# A nanobody against the molybdopterin synthase catalytic subunit

The target was the catalytic subunit of molybdopterin synthase from Desulfobacterales: MDQNRLINQIKTSADYDRVGMILTHHGVVRATSRDGRPVSGVRLEVNRDRIDEIIDTEKQQPGIVEILVEITETTELAVGDDIMLIAVAGDFRENVLDCMARMIDAVKKRVTAKTEYYE

The starting binder was a 126-residue nanobody: QVQLVESGGGLVQPGGSLRLSCAASGSNFSINRMGWYRQAPGKQRELVAHIDSDGSTNYADSVKGRFTISRDNAKNTVYLQMNSLKPEDTAVYYCNERLYYSLPGGGIIIGSILSWGQGTQVTVSS

Backbone model:
Amino acid sequence: MDQNRLINQIKTSADYDRVGMILTHHGVVRATSRDGRPVSGVRLEVNRDRIDEIIDTEKQQPGIVEILVEITETTELAVGDDIMLIAVAGDFRENVLDCMARMIDAVKKRVTAKTEYYE
Amino acid sequence: QVQLVESGGGLVQPGGSLRLSCAASGSNFSINRMGWYRQAPGKQRELVAHIDSDGSTNYADSVKGRFTISRDNAKNTVYLQMNSLKPEDTAVYYCNERLYYSLPGGGIIIGSILSWGQGTQVTVSS
């Protein structure tokens, strides 16, 4: 995944003159689970229609100009593989940081279902 | 700037047909997802159908088998063929364009709705 592609897409927006900050999130498969178990891989299920809903909801928040999500089509992922990119463009730091936090949380809760494989 | 102009709405009897058109200008029409939404009085705007750049379509359950979305990239136009119309189809119909495209290496980029049309009224009544 190439975050520069998302940034360049934002720069072509008609509303780019409203943008003061672009923040990117790059999700990857980690070698350990949250509880410290060694991970050998991940099976990923994605509901893309929920991404549309989340973007539309978060785009309505103050100061948000554009939100882009790139997500893998691969269902079986190895450690170090890319899961997703999120780019948030907005006017001020506070608005962009808050939006990214909500985007990450919403995607993890409503869009992706991960099954970790352990060593 | 993207501008979307709907046409083809009107009054029709139950069981009748209408064909909506949405002409786009100033956009990357051929790569983006195009969609039709509708809003009945006192209700939220809802998805009717969308069509991707590769021709893939999605329909709301309430219109499956009766409505057909299509696109003509040479004319920068998206269509909604509406057959077997019912009174519950009465609404203002809106066209939109969403940043939504496939990457050569796999993966999909999904963005916001770039533009909405002004809407066209569809009324299904005896």

The site comprised a target strand (V65 to T72), a helix running through R48, D52, D56 and K59, and the N-terminal helix bearing R5, L6 and Q9. The binder's CDR3 paired with the strand, its I108 and I110 making backbone hydrogen bonds to target I71 and V69. Binder R33 and R98 formed salt bridges with target D52 and D56, respectively.

Numbering is sequential along each chain, with no antibody scheme applied. Nothing was measured experimentally, and every structure and outcome came from computational prediction. Each round was built on, and compared with, the best design so far, the incumbent.

## The acidic helix and the strand edge

Round 1 combined R33Y in CDR1 with R98H/G111H in CDR3, and predicted affinity was far lower. The complex could not be modelled reliably. Tyrosine and a mostly neutral histidine cannot replace the arginines' charge opposite target D52 and D56, and G111 lay close to target I55 and the strand, perhaps with little room for a ring.

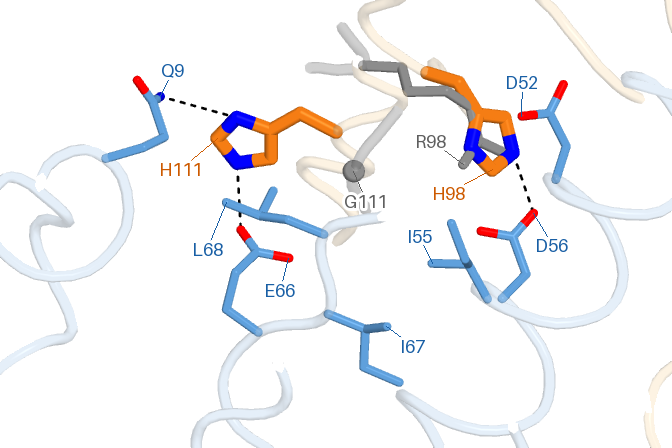
G111H and R98H near target D52, I55, D56 and E66, with old side chains gray, new ones orange and target residues blue. Only one of the repeated predictions is pictured each time, with dashes for its possible hydrogen bonds; the text counts only contacts that most of the models share.

Round 2, S112A/I113R in CDR3, was predicted to bind far worse, and its placement was uncertain. Binder S112 had hydrogen-bonded to target K59 and E66, which alanine's side chain cannot do. I113 had only grazed D56 and K59, and an arginine there may have been repelled by the lysine.

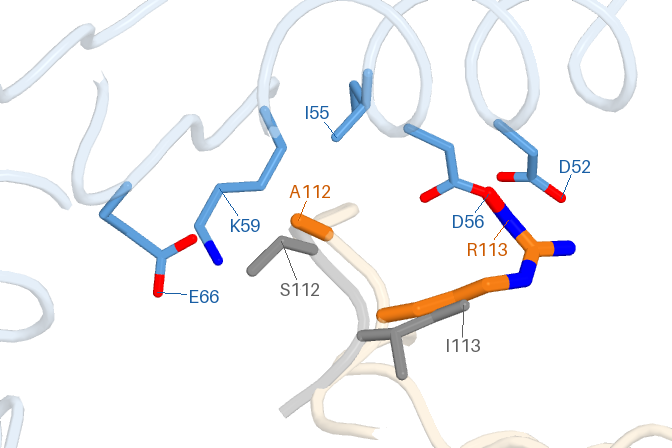
S112A and I113R with target D56, K59 and E66.

With R98K/Y100S in CDR3, round 3 gave a much poorer predicted binder that had no dependable docking position. Lysine kept the charge but may have lacked the reach with which R98 lay against target D52 and paired with D56. Serine also removed a ring that had brushed target R48 and D52.

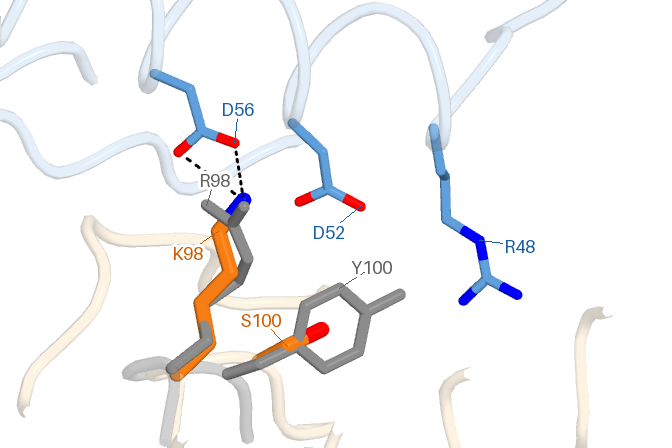
R98K and Y100S with target R48, D52 and D56.

In round 4, I108M/I109Y/I110P rewrote three consecutive CDR3 residues, and the modelled interface deteriorated sharply, leaving no trustworthy arrangement. The isoleucines had covered both faces of the strand, I108 and I110 toward the acidic helix and I109 toward target R5, L6 and E70. Proline has no backbone NH, so disrupted pairing with V69 was a plausible cause.

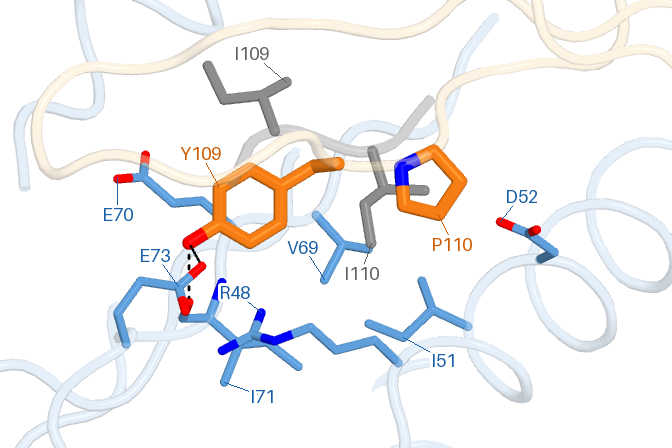
I109Y and I110P with target I51, V69, E70 and I71.

## CDR1 and the flanks of CDR3

Round 5 brought I31R in CDR1 and G107H/L114E in CDR3. Predicted binding was improved, and this design became the incumbent. Where G107 had hardly met the target, histidine rested against M1, E70 and T72 and hydrogen-bonded to E70. Backbone pairing also extended at both ends, binder G106 to target E73 and binder S112 to target I67, although a few side-chain contacts lapsed. Neither R31 nor E114 held a steady contact, making histidine the likeliest contributor, though it was not tested alone.

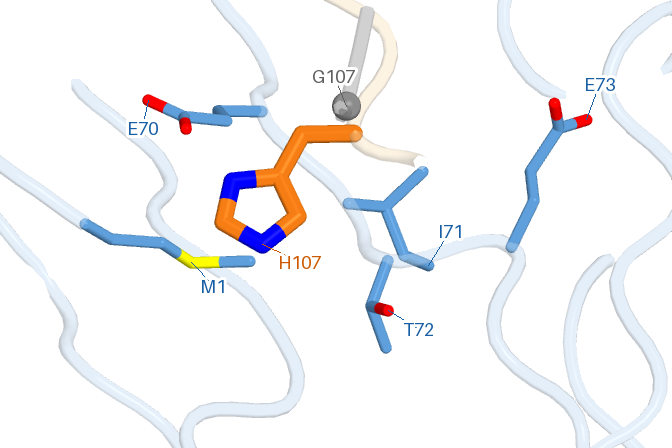
G107H with target M1, E70 and T72.

Round 6, the single CDR1 mutation N32Y, was predicted to bind better and was carried forward. Neither side chain engaged the target consistently, and binder Y100 stopped leaning on target D52, so the contacts did not explain the gain. The ring may have helped organize the binder's own loops.

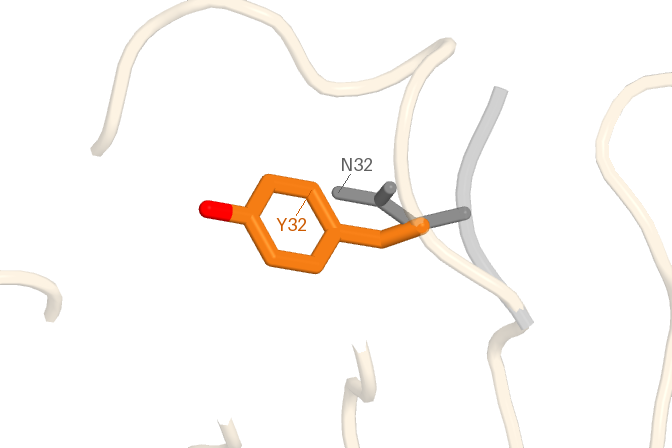
N32Y, with no target residue near enough to be drawn.

Y100R/S102Q in CDR3 made round 7, and predicted affinity was higher, so both mutations were kept. Y100 had hydrogen-bonded to target R48. Arginine instead formed salt bridges with D49 and D52, which apparently outweighed having the like charge of R48 nearby. Binder I110 also gained contact with R48 and D52. Q102 only skimmed R48, where serine had made no lasting contact, so its share was unclear.

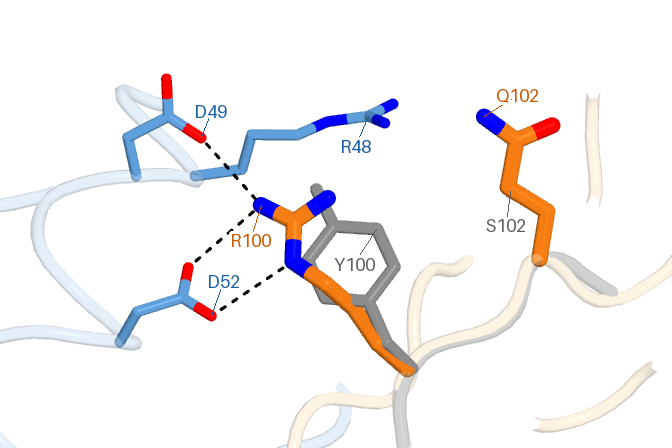
Y100R and S102Q with target R48, D49 and D52.

## Polar contacts along the helix and strand

Round 8 introduced R98I/H107R/S112A in CDR3, and predicted binding was greatly reduced, with no credible complex to inspect. Isoleucine could not keep the salt bridge to target D56, nor alanine the hydroxyl bonds to E66 and the I67 backbone. Histidine's fit against M1, E70 and T72 was altered too, so the causes could not be separated.

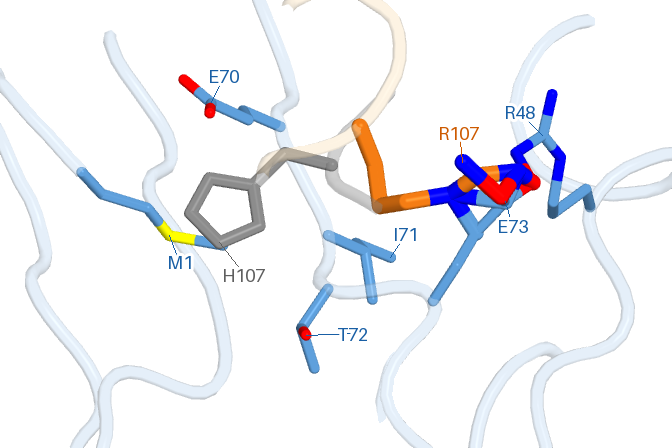
H107R with target M1, E70 and T72.

Round 9 paired R33N in CDR1 with I110L in CDR3 and was predicted to bind much worse. The model could not settle on a docked position. Asparagine removed a charge facing target D52, while leucine moved the branch point of a side chain nestled among R48, I51, D52 and I55.

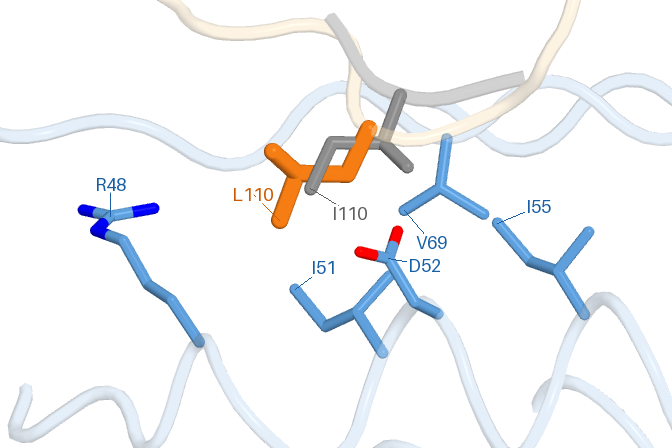
I110L with target R48, I51, D52 and I55.

The modelled interface deteriorated greatly in round 10, with S112P/I113G in CDR3. Proline sat against target I55, K59 and E66 but made none of serine's hydrogen bonds, including the backbone pairing with I67. Glycine gave up isoleucine's contacts with Q9, E66 and L68, bonding through its backbone to D56 instead. Binder R98 gained a salt bridge to D52, but R100 lost its bridge to D49. This end of the paired segment appeared to have come loose.

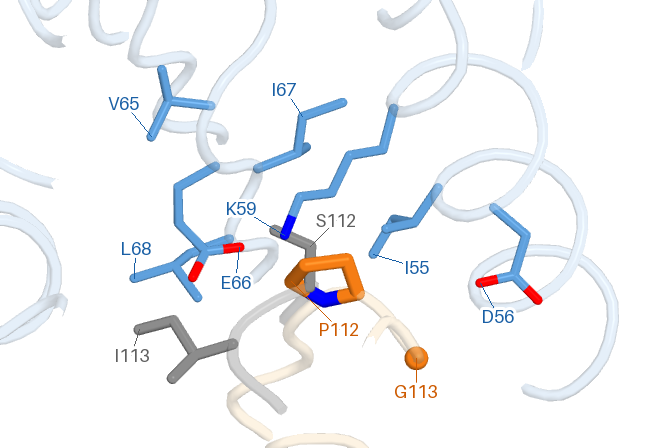
S112P and I113G with target K59, E66, I67 and L68.

Round 11, R100Y/I110T/S112N in CDR3, was a far poorer predicted binder, and its position on the target was unresolved. Restoring tyrosine removed the charge paired with target D49 and D52. Threonine offered less hydrophobic surface to I51 and I55, and asparagine may have been too large for serine's niche beside E66 and I67.

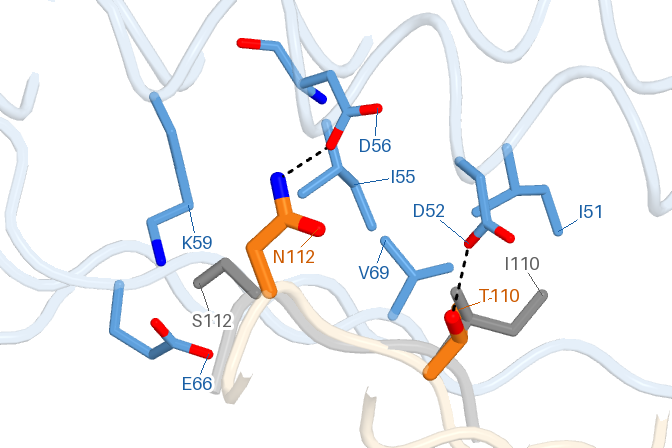
I110T and S112N with target I51, I55, K59 and E66.

For round 12, R33K in CDR1 with H107E in CDR3, predicted affinity was much lower. Lysine preserved the salt bridge to target D52. Glutamate still touched M1 and E70, but lost the hydrogen bond and put a negative charge beside E70, the more evident liability. Binder L99 and Y101 also came away from target L68 and Q9.

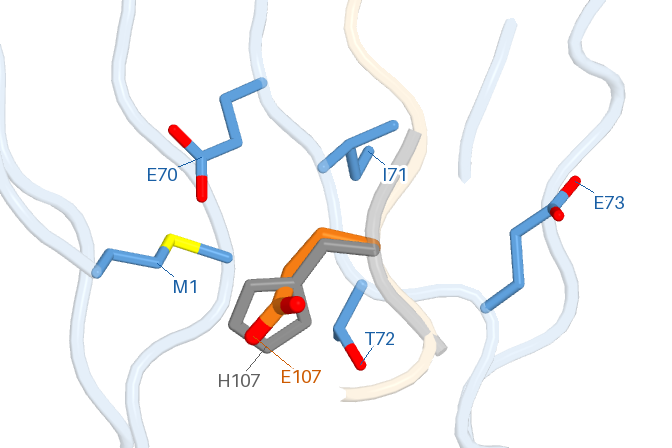
H107E with target M1, E70 and I71.

## The face around E70 and the N-terminal helix

Round 13 tried H107R alone in CDR3, and predicted binding was essentially unchanged, so the incumbent stayed. Arginine kept contact with target M1 and made a salt bridge with E70, but left T72 and approached the positive R5. These effects may have cancelled. The result also pointed to R98I, S112A or both as the trouble in round 8.

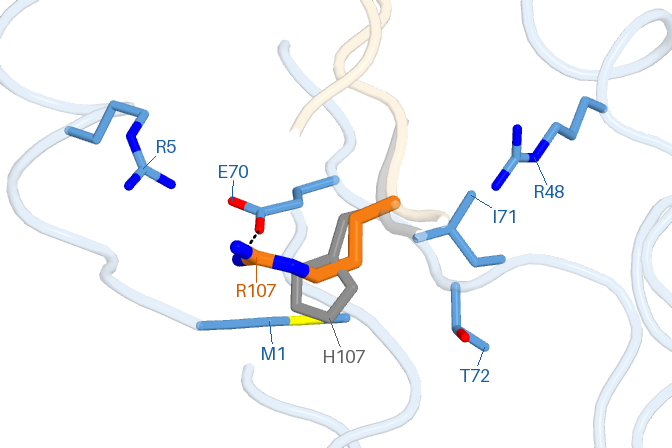
H107R with target M1, R5 and E70.

Round 14, I109Y in CDR3, was predicted to bind worse. Tyrosine added target R5 and L68 to isoleucine's partners, L6 and E70. However, binder L99 lost L68, and Y101 lost both its hydrogen bond and its packing with Q9. The larger ring seemed to win its contacts by displacing its neighbours.

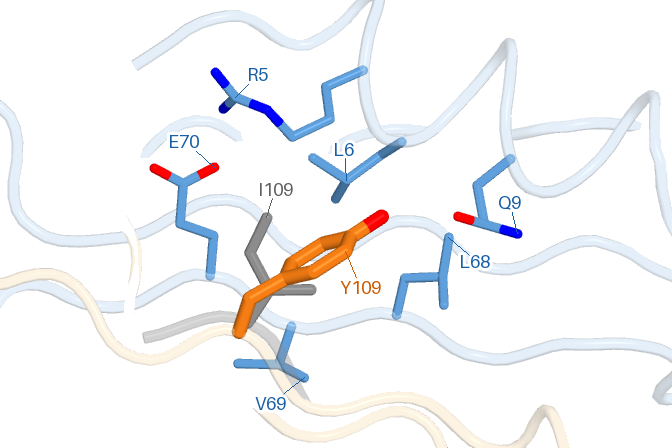
I109Y with target R5, L6, L68 and E70.

With Y32R in CDR1, round 15 had lower predicted affinity. Arginine just reached target Q9, whereas tyrosine had held no steady contact. Binder R98 and Q102 gained polar links to D52 and E73, but L99 and Y101 again let go of L68 and Q9. This fitted an indirect role for Y32 in supporting CDR3.

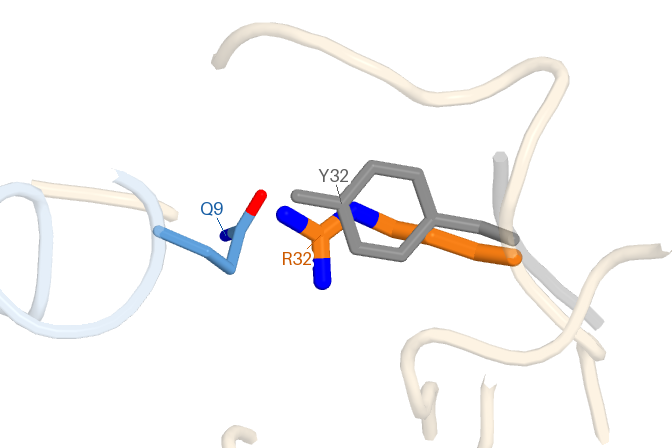
Y32R with target Q9.

Round 16 combined R33L in CDR1 with G106K/I110L in CDR3, and predicted binding was sharply reduced. L33 lost the salt bridge to target D52. L110 kept its backbone bond to V69 but packed only against I51, no longer reaching R48, D52 or I55. K106 retained the backbone bond to E73, while binder R100 lost its bridge to D49. The damage thus seemed concentrated on the acidic helix.

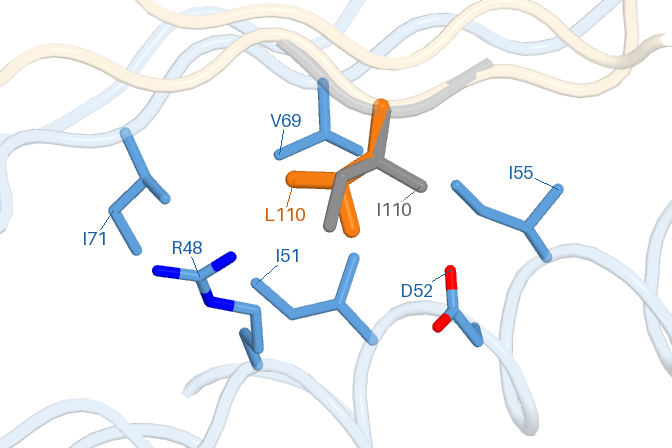
I110L with target R48, I51, D52 and I55.

G105I/I109M in CDR3 made round 17 a poorer predicted binder. Position 105 only brushed target T74, before and after. Methionine kept L6 and E70 and added R5, yet binder Y101 lost Q9. As with tyrosine, a longer side chain at 109 may have disturbed its surroundings, though losing glycine could also have strained the loop.

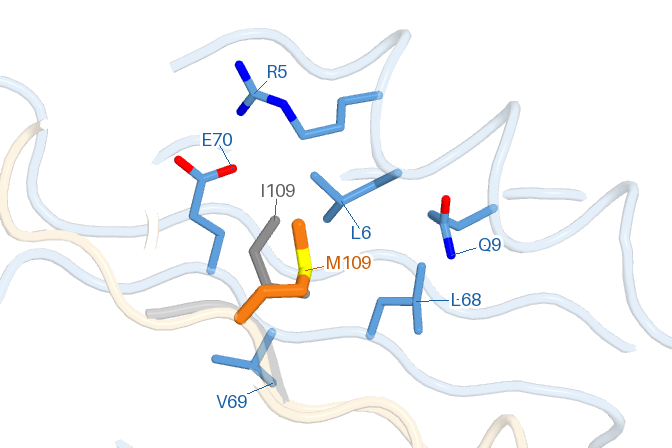
I109M with target R5, L6, Q9 and E70.

Round 18 made R31N in CDR1 and R98H/I109S in CDR3. It was predicted to bind far worse, and no reliable complex emerged. R31 had been only marginally in touch with target Q9, so the likelier causes were the loss of charge opposite D56 and of hydrophobic bulk against L6.

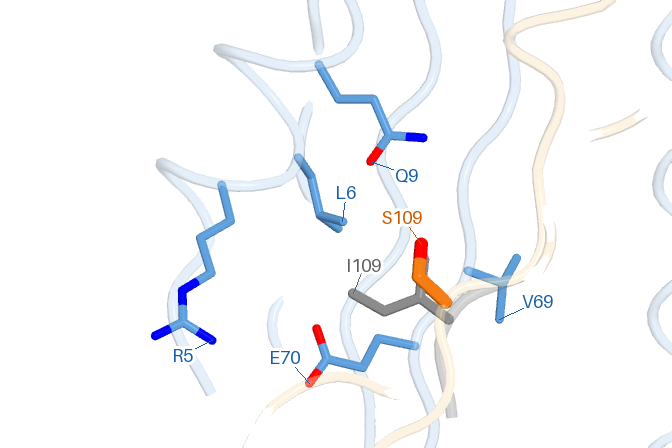
I109S with target L6, V69 and E70.

## What the target wants

The best design came from round 7 and carried I31R/N32Y/Y100R/S102Q/G107H/L114E. It was predicted to bind far better than the start, with a confidently modelled interface.

Its sequence was: QVQLVESGGGLVQPGGSLRLSCAASGSNFSRYRMGWYRQAPGKQRELVAHIDSDGSTNYADSVKGRFTISRDNAKNTVYLQMNSLKPEDTAVYYCNERLRYQLPGGHIIIGSIESWGQGTQVTVSS

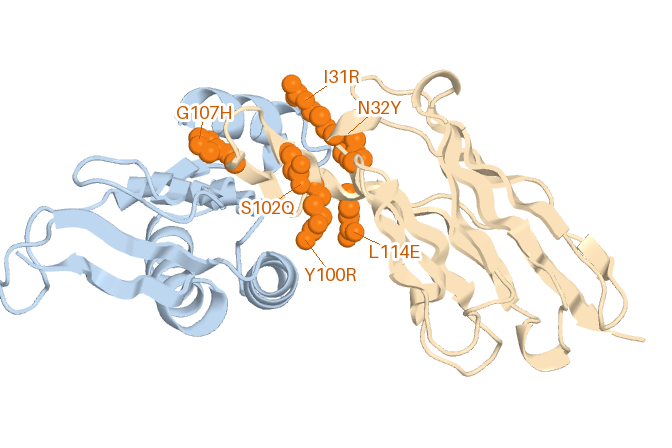
The whole final complex, with the target pale blue, the binder pale orange and side chains that differ from the start as orange spheres.

The predictions favored a CDR3 that pairs with the target strand, through binder G106, I108, I110 and S112 opposite E73, I71, V69 and I67. Isoleucine suited binder 109 against target L6, 110 against I51 and I55, and 113 against L68. A small hydroxyl suited 112, beside target E66 and I67.

They also favored arginines at binder 33, 98 and 100, facing target D49, D52 and D56, and histidine or arginine at 107, facing E70. Tyrosine was preferred at 32, apparently indirectly. Loss of the contact between binder Y101 and target Q9 repeatedly accompanied poorer predictions.

The changes to avoid, by these predictions, were proline in the paired segment, an acid beside target E70, a bulkier residue at binder 109 and removal of charge facing the acidic helix. Most positions, including 33, 98, 110 and 112, were changed only in combination, so their individual preferences remained inferences.